# Nanobody variants against a Microbacterium phosphopantetheine-binding protein

The target, a phosphopantetheine-binding protein from Microbacterium (possibly one domain of it): MSIDQISTDSSHVATSIRDYMTSGMSSPSAQALTDDDNIFELGFVTSLFAMQLLDFVEEEFSVEIPDDEITLANFSSVARLTALVTRLRDDHAA

The starting nanobody, numbered sequentially rather than by an antibody scheme: QVQLQESGGGLVQAGGSLRLSCAASGSILSNSIVGWYRQAPGKQREFVAISGGDIATYAGSVKGRFTISRDNAKNTVYLQMNSLEPEDTAVYYCNVLYRKRLYWGQGTQVTVSA

This is the structural model for those sequences.
Amino acid sequence: MSIDQISTDSSHVATSIRDYMTSGMSSPSAQALTDDDNIFELGFVTSLFAMQLLDFVEEEFSVEIPDDEITLANFSSVARLTALVTRLRDDHAA
Amino acid sequence: QVQLQESGGGLVQAGGSLRLSCAASGSILSNSIVGWYRQAPGKQREFVAISGGDIATYAGSVKGRFTISRDNAKNTVYLQMNSLEPEDTAVYYCNVLYRKRLYWGQGTQVTVSA
Repeated sequence: MSIDQISTDSSHVATSIRDYMTSGMSSPSAQALTDDDNIFELGFVTSLFAMQLLDFVEEEFSVEIPDDEITLANFSSVARLTALVTRLRDDHAA
Repeated sequence: QVQLQESGGGLVQAGGSLRLSCAASGSILSNSIVGWYRQAPGKQREFVAISGGDIATYAGSVKGRFTISRDNAKNTVYLQMNSLEPEDTAVYYCNVLYRKRLYWGQGTQVTVSA
């Protein structure tokens, strides 16, 4: 019940994504990650991690990401992925 | 469901150029995440380049020398490799994240001689 309200909070979405991204990184850069950092440019992200991140987001936030939204731009940072999730949840509520 | 086939590899002298192709059997969205990776003998597979939409990102060791591109009409992804060095010798693989699944090619050998 209250889990859905927590899940719609943009701050909670960003925190959950940040925690997942940093747990998948194995270097000091993970501890310094900012929400605007491009994780692909930092060189620590593989195609497998991108797939895992997609699965995590859909399950954790109960969204279905359209194929045309699965892009490097949308998955490149905590901030960008949070914005996508928030938008999809708003559209889904319609 | 998507099959990827790399081609364009071969033997080239240091300083030379090659263009690798990655032809997909199924349709790829123009914004889908595509990548190039390589594996040298006795080493782990490593990232080379990744592209999606208007963004492309490269490993530091190839930045400025390699360029990823795509031709959506031909359903093909390219890796232009210039100023090749012996350390670029590896099997090169492409992949694509398409419809929430990750597809890999079989690889093409690139050998750079001194």

Every structure and binding effect described here was predicted by computation, not measured.

## Ile33→Tyr, Thr57→Asn and Leu102→Gln

With these three nanobody changes, the predicted interface was less stable, so the starting design stayed the baseline. Ile33 in CDR1 had packed against target Thr71 and Leu72, Thr57 in CDR2 against target Glu41, and Leu102 in CDR3 against target Ser47 and Leu48. The variant had no reliable binding pose. Tyrosine's bulk or glutamine's polarity may have disturbed the packing, but neither was tested alone.

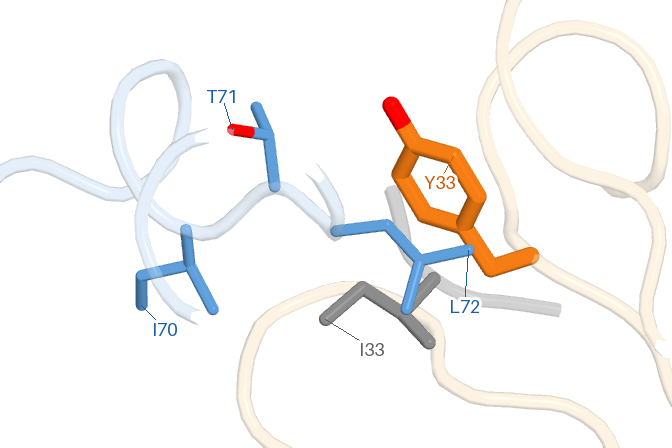
Ile33→Tyr near target Ile70, Thr71 and Leu72, with the old side chain gray, the new one orange and target residues blue. Dashes in these pictures mark polar contacts in a single prediction; the text follows the consensus of the predictions, so the two can differ.

## Ile55→Leu and Thr57→Ser

For the binder carrying this CDR2 pair, predicted association was favored, and it became the baseline. Leu55 kept isoleucine's contacts with target Leu72 and Ala73. Ser57 moved from target Glu41 to Phe40, packing against it and hydrogen-bonding to its backbone.

Elsewhere, framework Tyr37 gained a hydrogen bond to the target's Leu48 backbone, framework Phe47 met target Thr46, and Ile33 picked up target Ser47 while Leu102 lost it. The new hydrogen bonds plausibly helped, though the two changes share the credit.

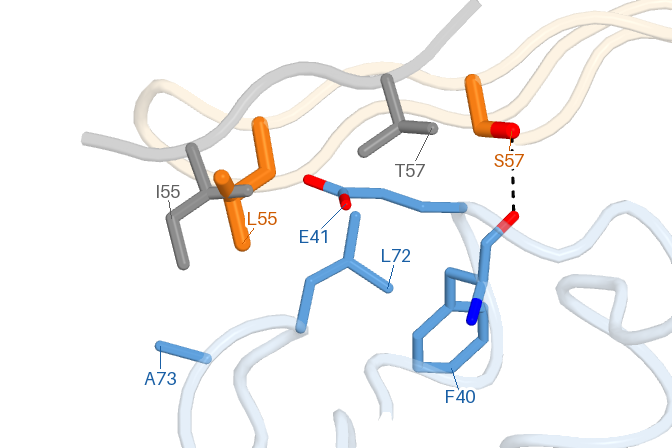
Ile55→Leu and Thr57→Ser with target Phe40, Glu41, Leu72 and Ala73.

## Leu97→Thr and Arg99→Tyr

The model suggested that these CDR3 changes left affinity lower than before. Leu97 had rested on the target's hydrophobic Ala50, Met51 and Ile70, while Arg99 formed a salt bridge with target Asp67. No dependable pose emerged. Threonine offers less nonpolar surface and tyrosine has no positive charge, so either could have been responsible.

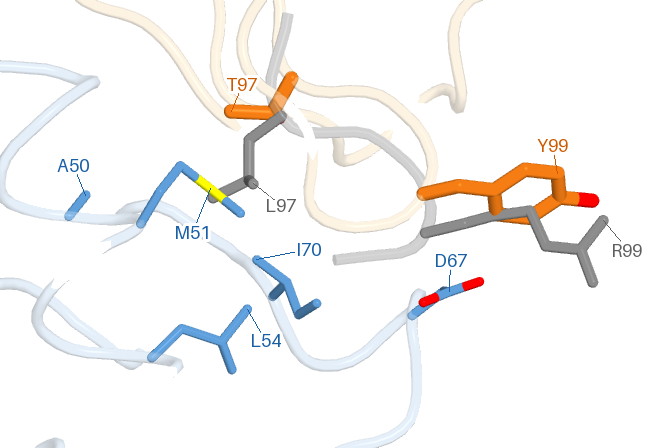
Leu97→Thr and Arg99→Tyr with target Ala50, Met51, Asp67 and Ile70.

## Ile50→Val, Ser51→Arg and Leu102→Trp

The computed interaction with this variant suffered badly. In CDR2, Ile50 had spanned target Phe40, Thr46, Ser47 and Leu72, while Ser51 only grazed Leu72. Leu102 had leaned on target Leu48. The complex could not be modelled with confidence, perhaps because valine left a gap or the two larger side chains did not fit.

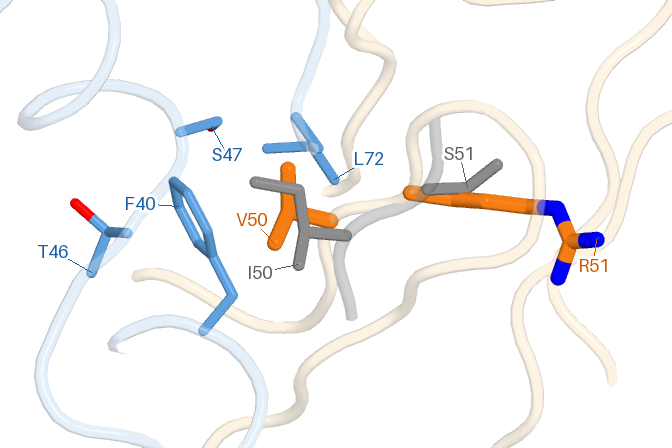
Ile50→Val and Ser51→Arg with target Phe40, Thr46, Ser47 and Leu72.

## Asn31→Thr

After this CDR1 change, the modelled interface was about as stable as before, and the baseline stood. Asn31 had brushed target Asp68, Ile70 and Thr71, whereas Thr31 packed against Thr71. One small contact at the edge apparently added little.

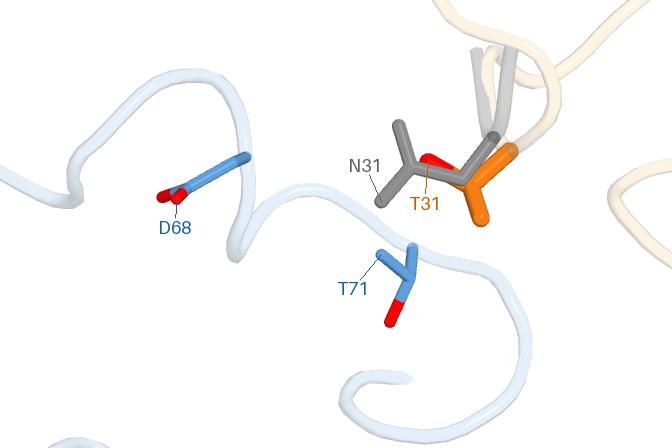
Asn31→Thr beside target Asp68 and Thr71.

## Asn31→Ile and Val34→Met

With these CDR1 changes, predicted association was disfavored relative to the baseline. Ile31 only skimmed target Asp67 and Ile70, and neither valine nor methionine at 34 made steady target contact. Tyr37 lost its hydrogen bond to the target's Leu48 backbone, and Leu97 lost target Ile70. The cost may have been indirect, since position 34 usually points into a nanobody's core.

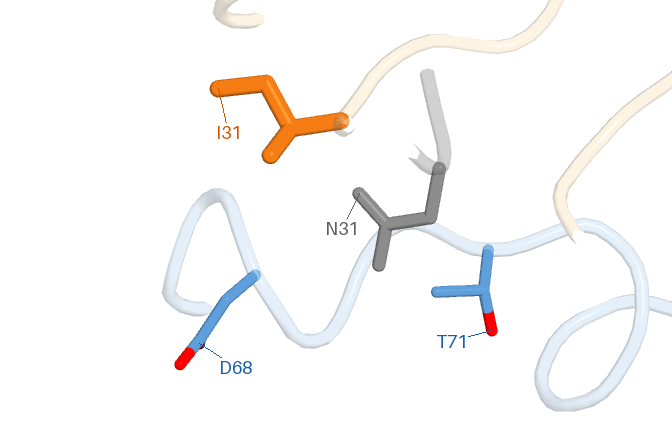
Asn31→Ile beside target Asp68 and Thr71.

## Asn31→His, Leu97→Thr and Leu102→Tyr

Modelled affinity ended up far lower with this trio. Asn31 had been peripheral, but Leu97 had covered target Ala50, Met51 and Ile70, and Leu102 had touched target Leu48. No trustworthy pose was found. Both variants containing Thr97 had now lost their pose, which made it a suspect without isolating it.

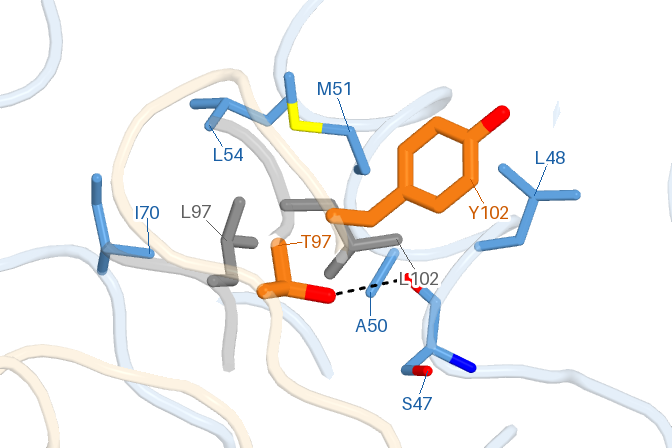
Leu97→Thr and Leu102→Tyr with target Leu48, Ala50, Met51 and Ile70.

## Ser57→Val

The predicted interaction suffered with valine here. Val57 still packed against target Phe40, but its side chain could not hydrogen-bond to the backbone. The contacts that Ile33, Tyr37 and Phe47 had gained earlier also disappeared, while Leu102 returned to target Ser47. This suggested that the bond at 57 helped seat the whole nanobody.

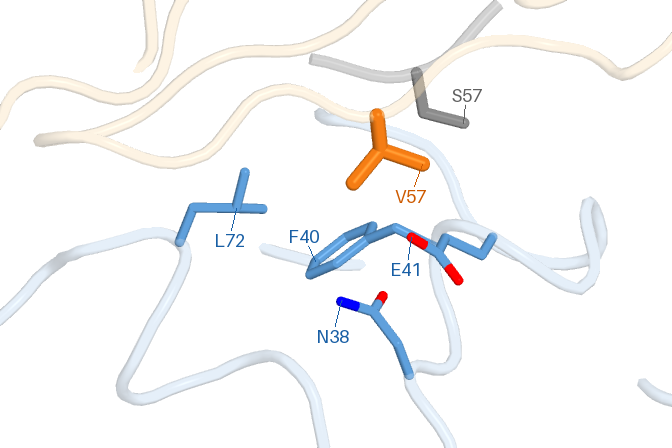
Ser57→Val near target Asn38, Phe40, Glu41 and Leu72.

## Ser57→Asn

The interface was predicted to be more stable after this change, which was carried forward. Like serine, Asn57 packed against target Phe40 and hydrogen-bonded to its backbone. The contacts alone did not explain the gain, though the longer amide may have reached the backbone more comfortably. Asn57 had also been in the first variant, whose trouble therefore probably lay with Tyr33 or Gln102.

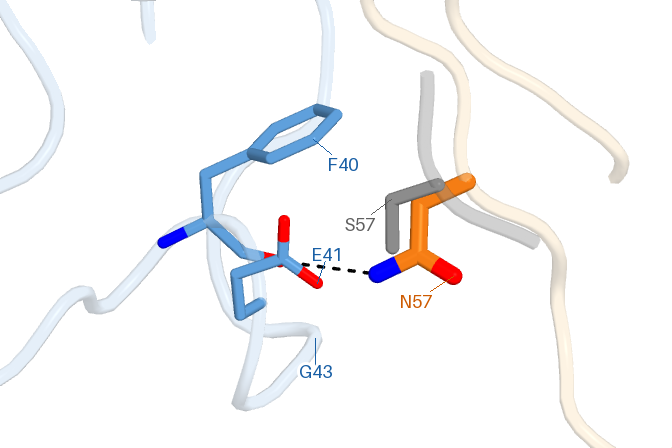
Ser57→Asn near target Phe40, Glu41 and Gly43.

## Asn31→Thr, Ser32→Asn and Ser51→Thr

For the binder carrying these changes, computed association was favored, making it the new baseline. Thr31 kept contact with target Thr71 but gave up a hydrogen bond that Asn31 had by then formed with the target's Asp68 backbone. In CDR1, Ser32 had lacked a steady partner, whereas Asn32 hydrogen-bonded to target Asp67. Thr51, like serine, only grazed target Leu72.

Arg99 exchanged its salt bridge to target Asp67 for a hydrogen bond from its own backbone, while Ile33 lost target Ile70 and Ile50 lost target Val45. Since Thr31 alone had been neutral, Asn32 was a plausible contributor, but it was not tested separately.

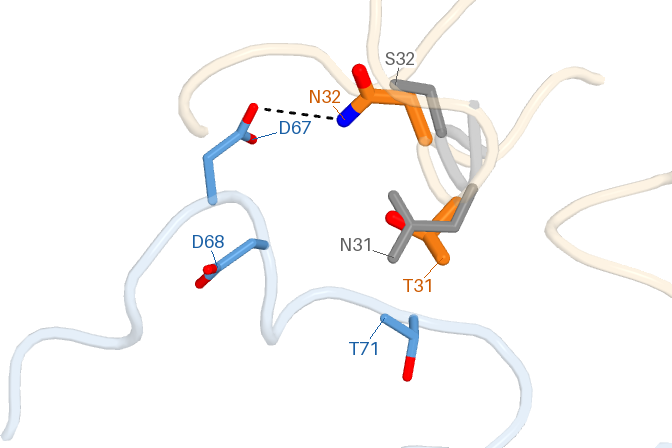
Asn31→Thr and Ser32→Asn with target Asp67, Asp68 and Thr71.

## Ile33→Gly and Ile50→Asn

The model put affinity far below the baseline after these changes. Both isoleucines had packed against target Ser47 and Leu72, with Ile33 also reaching Thr71 and Ile50 reaching Phe40 and Thr46. The variant had no reliable pose. Removing one side chain and making the other polar probably stripped out the hydrophobic center of the interface.

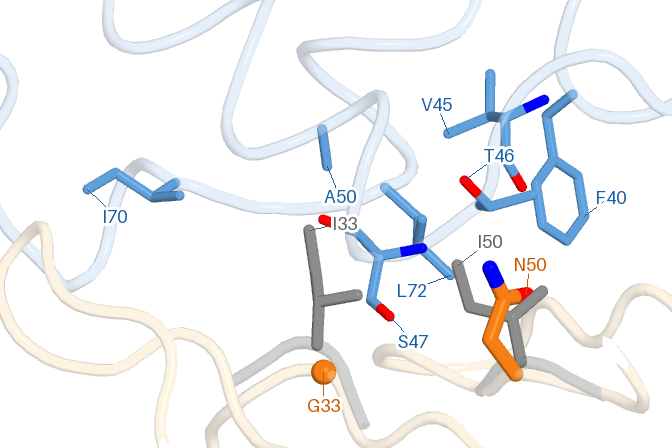
Ile33→Gly and Ile50→Asn laid onto the earlier design's pose, near target Phe40, Thr46, Ser47 and Leu72.

## Thr31→Leu, Leu55→Tyr and Arg99→His

The modelled interaction with this variant suffered heavily. Leu31 lost threonine's contact with target Thr71. Tyr55 kept target Phe40 and Leu72 and added Ala73, and His99 packed against and hydrogen-bonded to target Asp67, replacing arginine's backbone bond.

Although Tyr37 gained a hydrogen bond to target Thr46, Asn32 lost its bond to target Asp67 and Leu29 left target Asp68. A loosened CDR1 may have outweighed the new contacts.

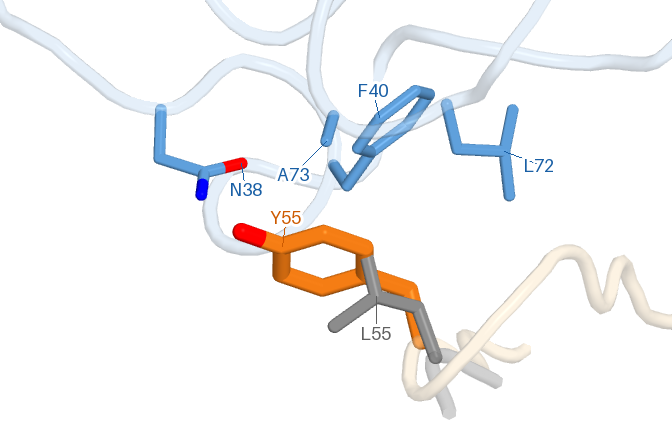
Leu55→Tyr near target Asn38, Phe40, Leu72 and Ala73.

## Thr31→Asn and Ala56→Pro

The predicted interface was much less stable after this pair. Asn31 only brushed target Ile70 and Thr71, and Pro56 in CDR2 lost alanine's faint contact with target Phe40. Asn32, Leu29 and Tyr37 lost contacts with target Asp67, Asp68 and Leu48, respectively.

Arg99 regained its salt bridge and Leu102 reached target Ser47 and Met51, evidently without compensating. Proline may have distorted CDR2, or Asn32 may have needed threonine beside it.

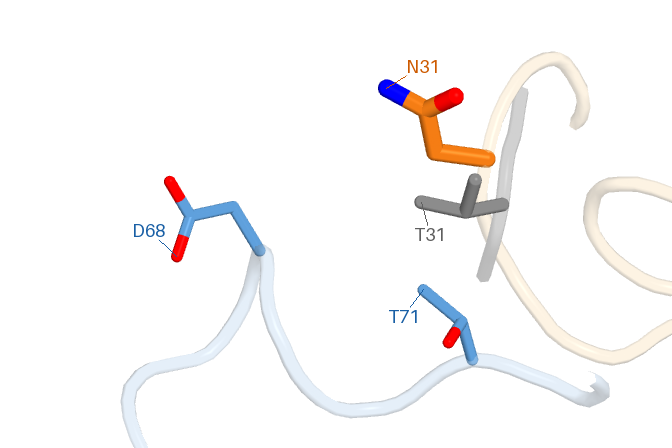
Thr31→Asn beside target Asp68 and Thr71.

## Tyr98→Asp

For the binder carrying this CDR3 change, predicted association was strongly disfavored. Tyr98 had only grazed target Asp67, and Asp98 made no steady target contact. Asn32 lost its bond to target Asp67, Ile33 left target Ser47, and Tyr37 lost its bond to the target's Leu48 backbone, despite some new packing elsewhere. A negative charge near that aspartate may have been repelled, or the tyrosine ring may have been bracing the loops.

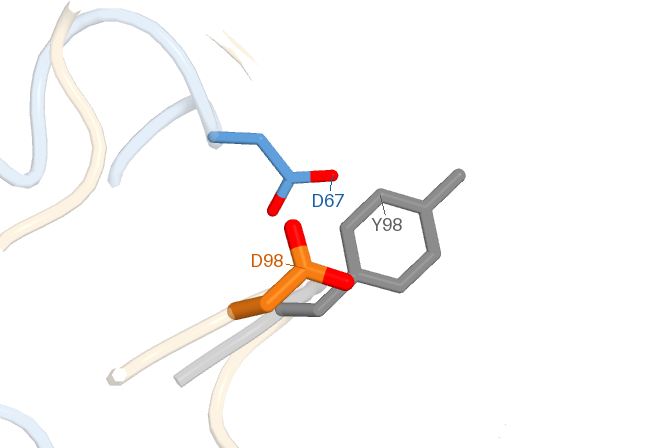
Tyr98→Asp near target Asp67.

## Ile33→Leu

The model suggested that this change left affinity far lower. Leu33 kept target Thr71 and Leu72 but lost Ser47. Tyr37 and framework Trp104 stopped packing against target Leu48, and Leu97 left target Ile70, although Leu102 gained target Met51. Leucine and isoleucine are isomers, so the site seemed to depend on isoleucine's branching close to the backbone.

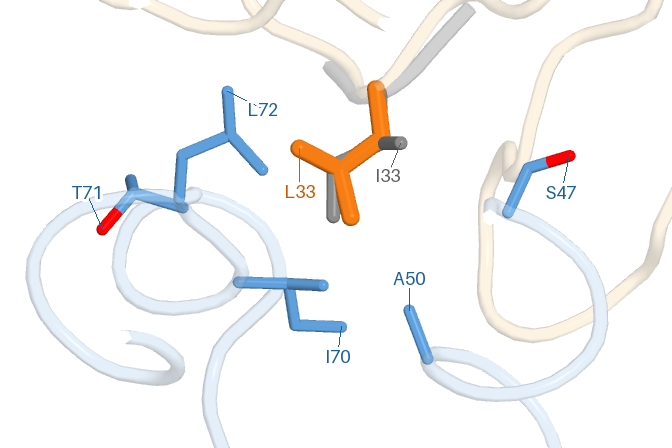
Ile33→Leu among target Ser47, Ala50, Ile70, Thr71 and Leu72.

## Thr51→Ser and Ala56→Val

The computed interaction suffered with these CDR2 changes. Before and after, position 51 only grazed target Leu72 and position 56 only grazed target Phe40. Ile50 lost target Ser47, while Tyr37 gained a hydrogen bond to target Thr46 and Leu102 met target Met51. The contacts offered no clear explanation.

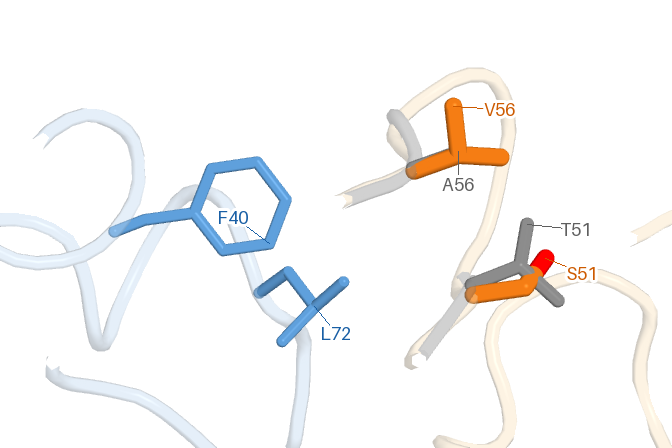
Thr51→Ser and Ala56→Val near target Phe40 and Leu72.

## Asn57→Val

After this change, the modelled interface was much less stable. Val57 packed against target Phe40 without asparagine's hydrogen bond to its backbone. Ile33 lost target Ser47, and Tyr37 lost both its packing and its hydrogen bond with target Leu48, while making a new contact with target Thr46. This echoed Ser57→Val and again suggested that packing alone was not enough here.

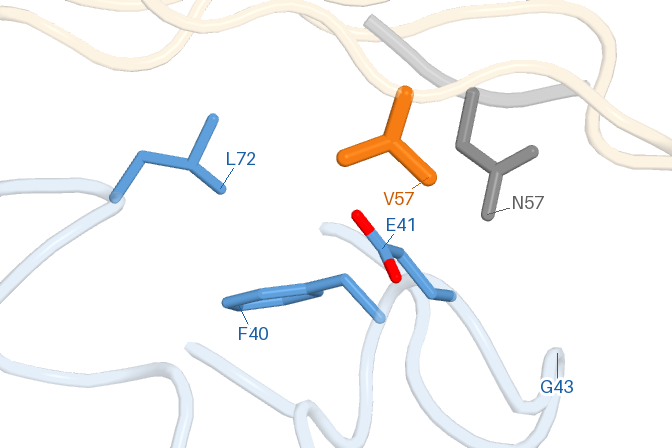
Asn57→Val near target Phe40, Glu41, Gly43 and Leu72.

## The resulting design and the target's preferences

The best design carried Asn31→Thr, Ser32→Asn, Ser51→Thr, Ile55→Leu and Thr57→Asn. It was predicted to bind far better than the starting nanobody, with a confidently modelled interface.

Its sequence: QVQLQESGGGLVQAGGSLRLSCAASGSILSTNIVGWYRQAPGKQREFVAITGGDLANYAGSVKGRFTISRDNAKNTVYLQMNSLEPEDTAVYYCNVLYRKRLYWGQGTQVTVSA

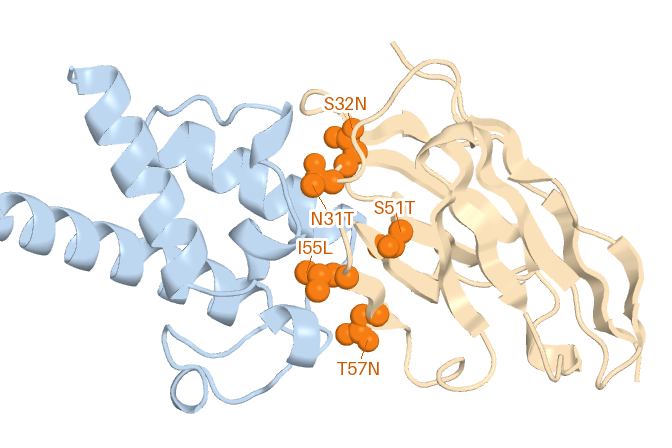
The whole final complex, with the target pale blue, the nanobody pale orange and side chains that differ from the start as orange spheres.

The predictions favored a closely fitted aliphatic center, with nanobody Ile33, Ile50 and Leu55 around target Leu72, Leu97 on target Ala50, Met51 and Ile70, and Leu102 on target Leu48. Only Ile33 was tested alone, and even leucine was a poor substitute.

Around that center, they favored small polar side chains. The clearest case was position 57, where asparagine, and to a lesser degree serine, did well while bonding to the target's Phe40 backbone. Asn32 bonding to target Asp67, with Thr31 beside it, was also favored as part of a group. Tyr37 and Asn95 hydrogen-bonded to target Ser47, and Lys100 formed a salt bridge with target Glu58, though none of these three was varied.

The predictions argued against valine at 57, aspartate at 98 and, less conclusively, shrinking, enlarging or adding polarity to the central side chains at 33, 50, 97 and 102. They also favored keeping Tyr98 and, more tentatively, Thr51 and Ala56, even though these hardly touched the target.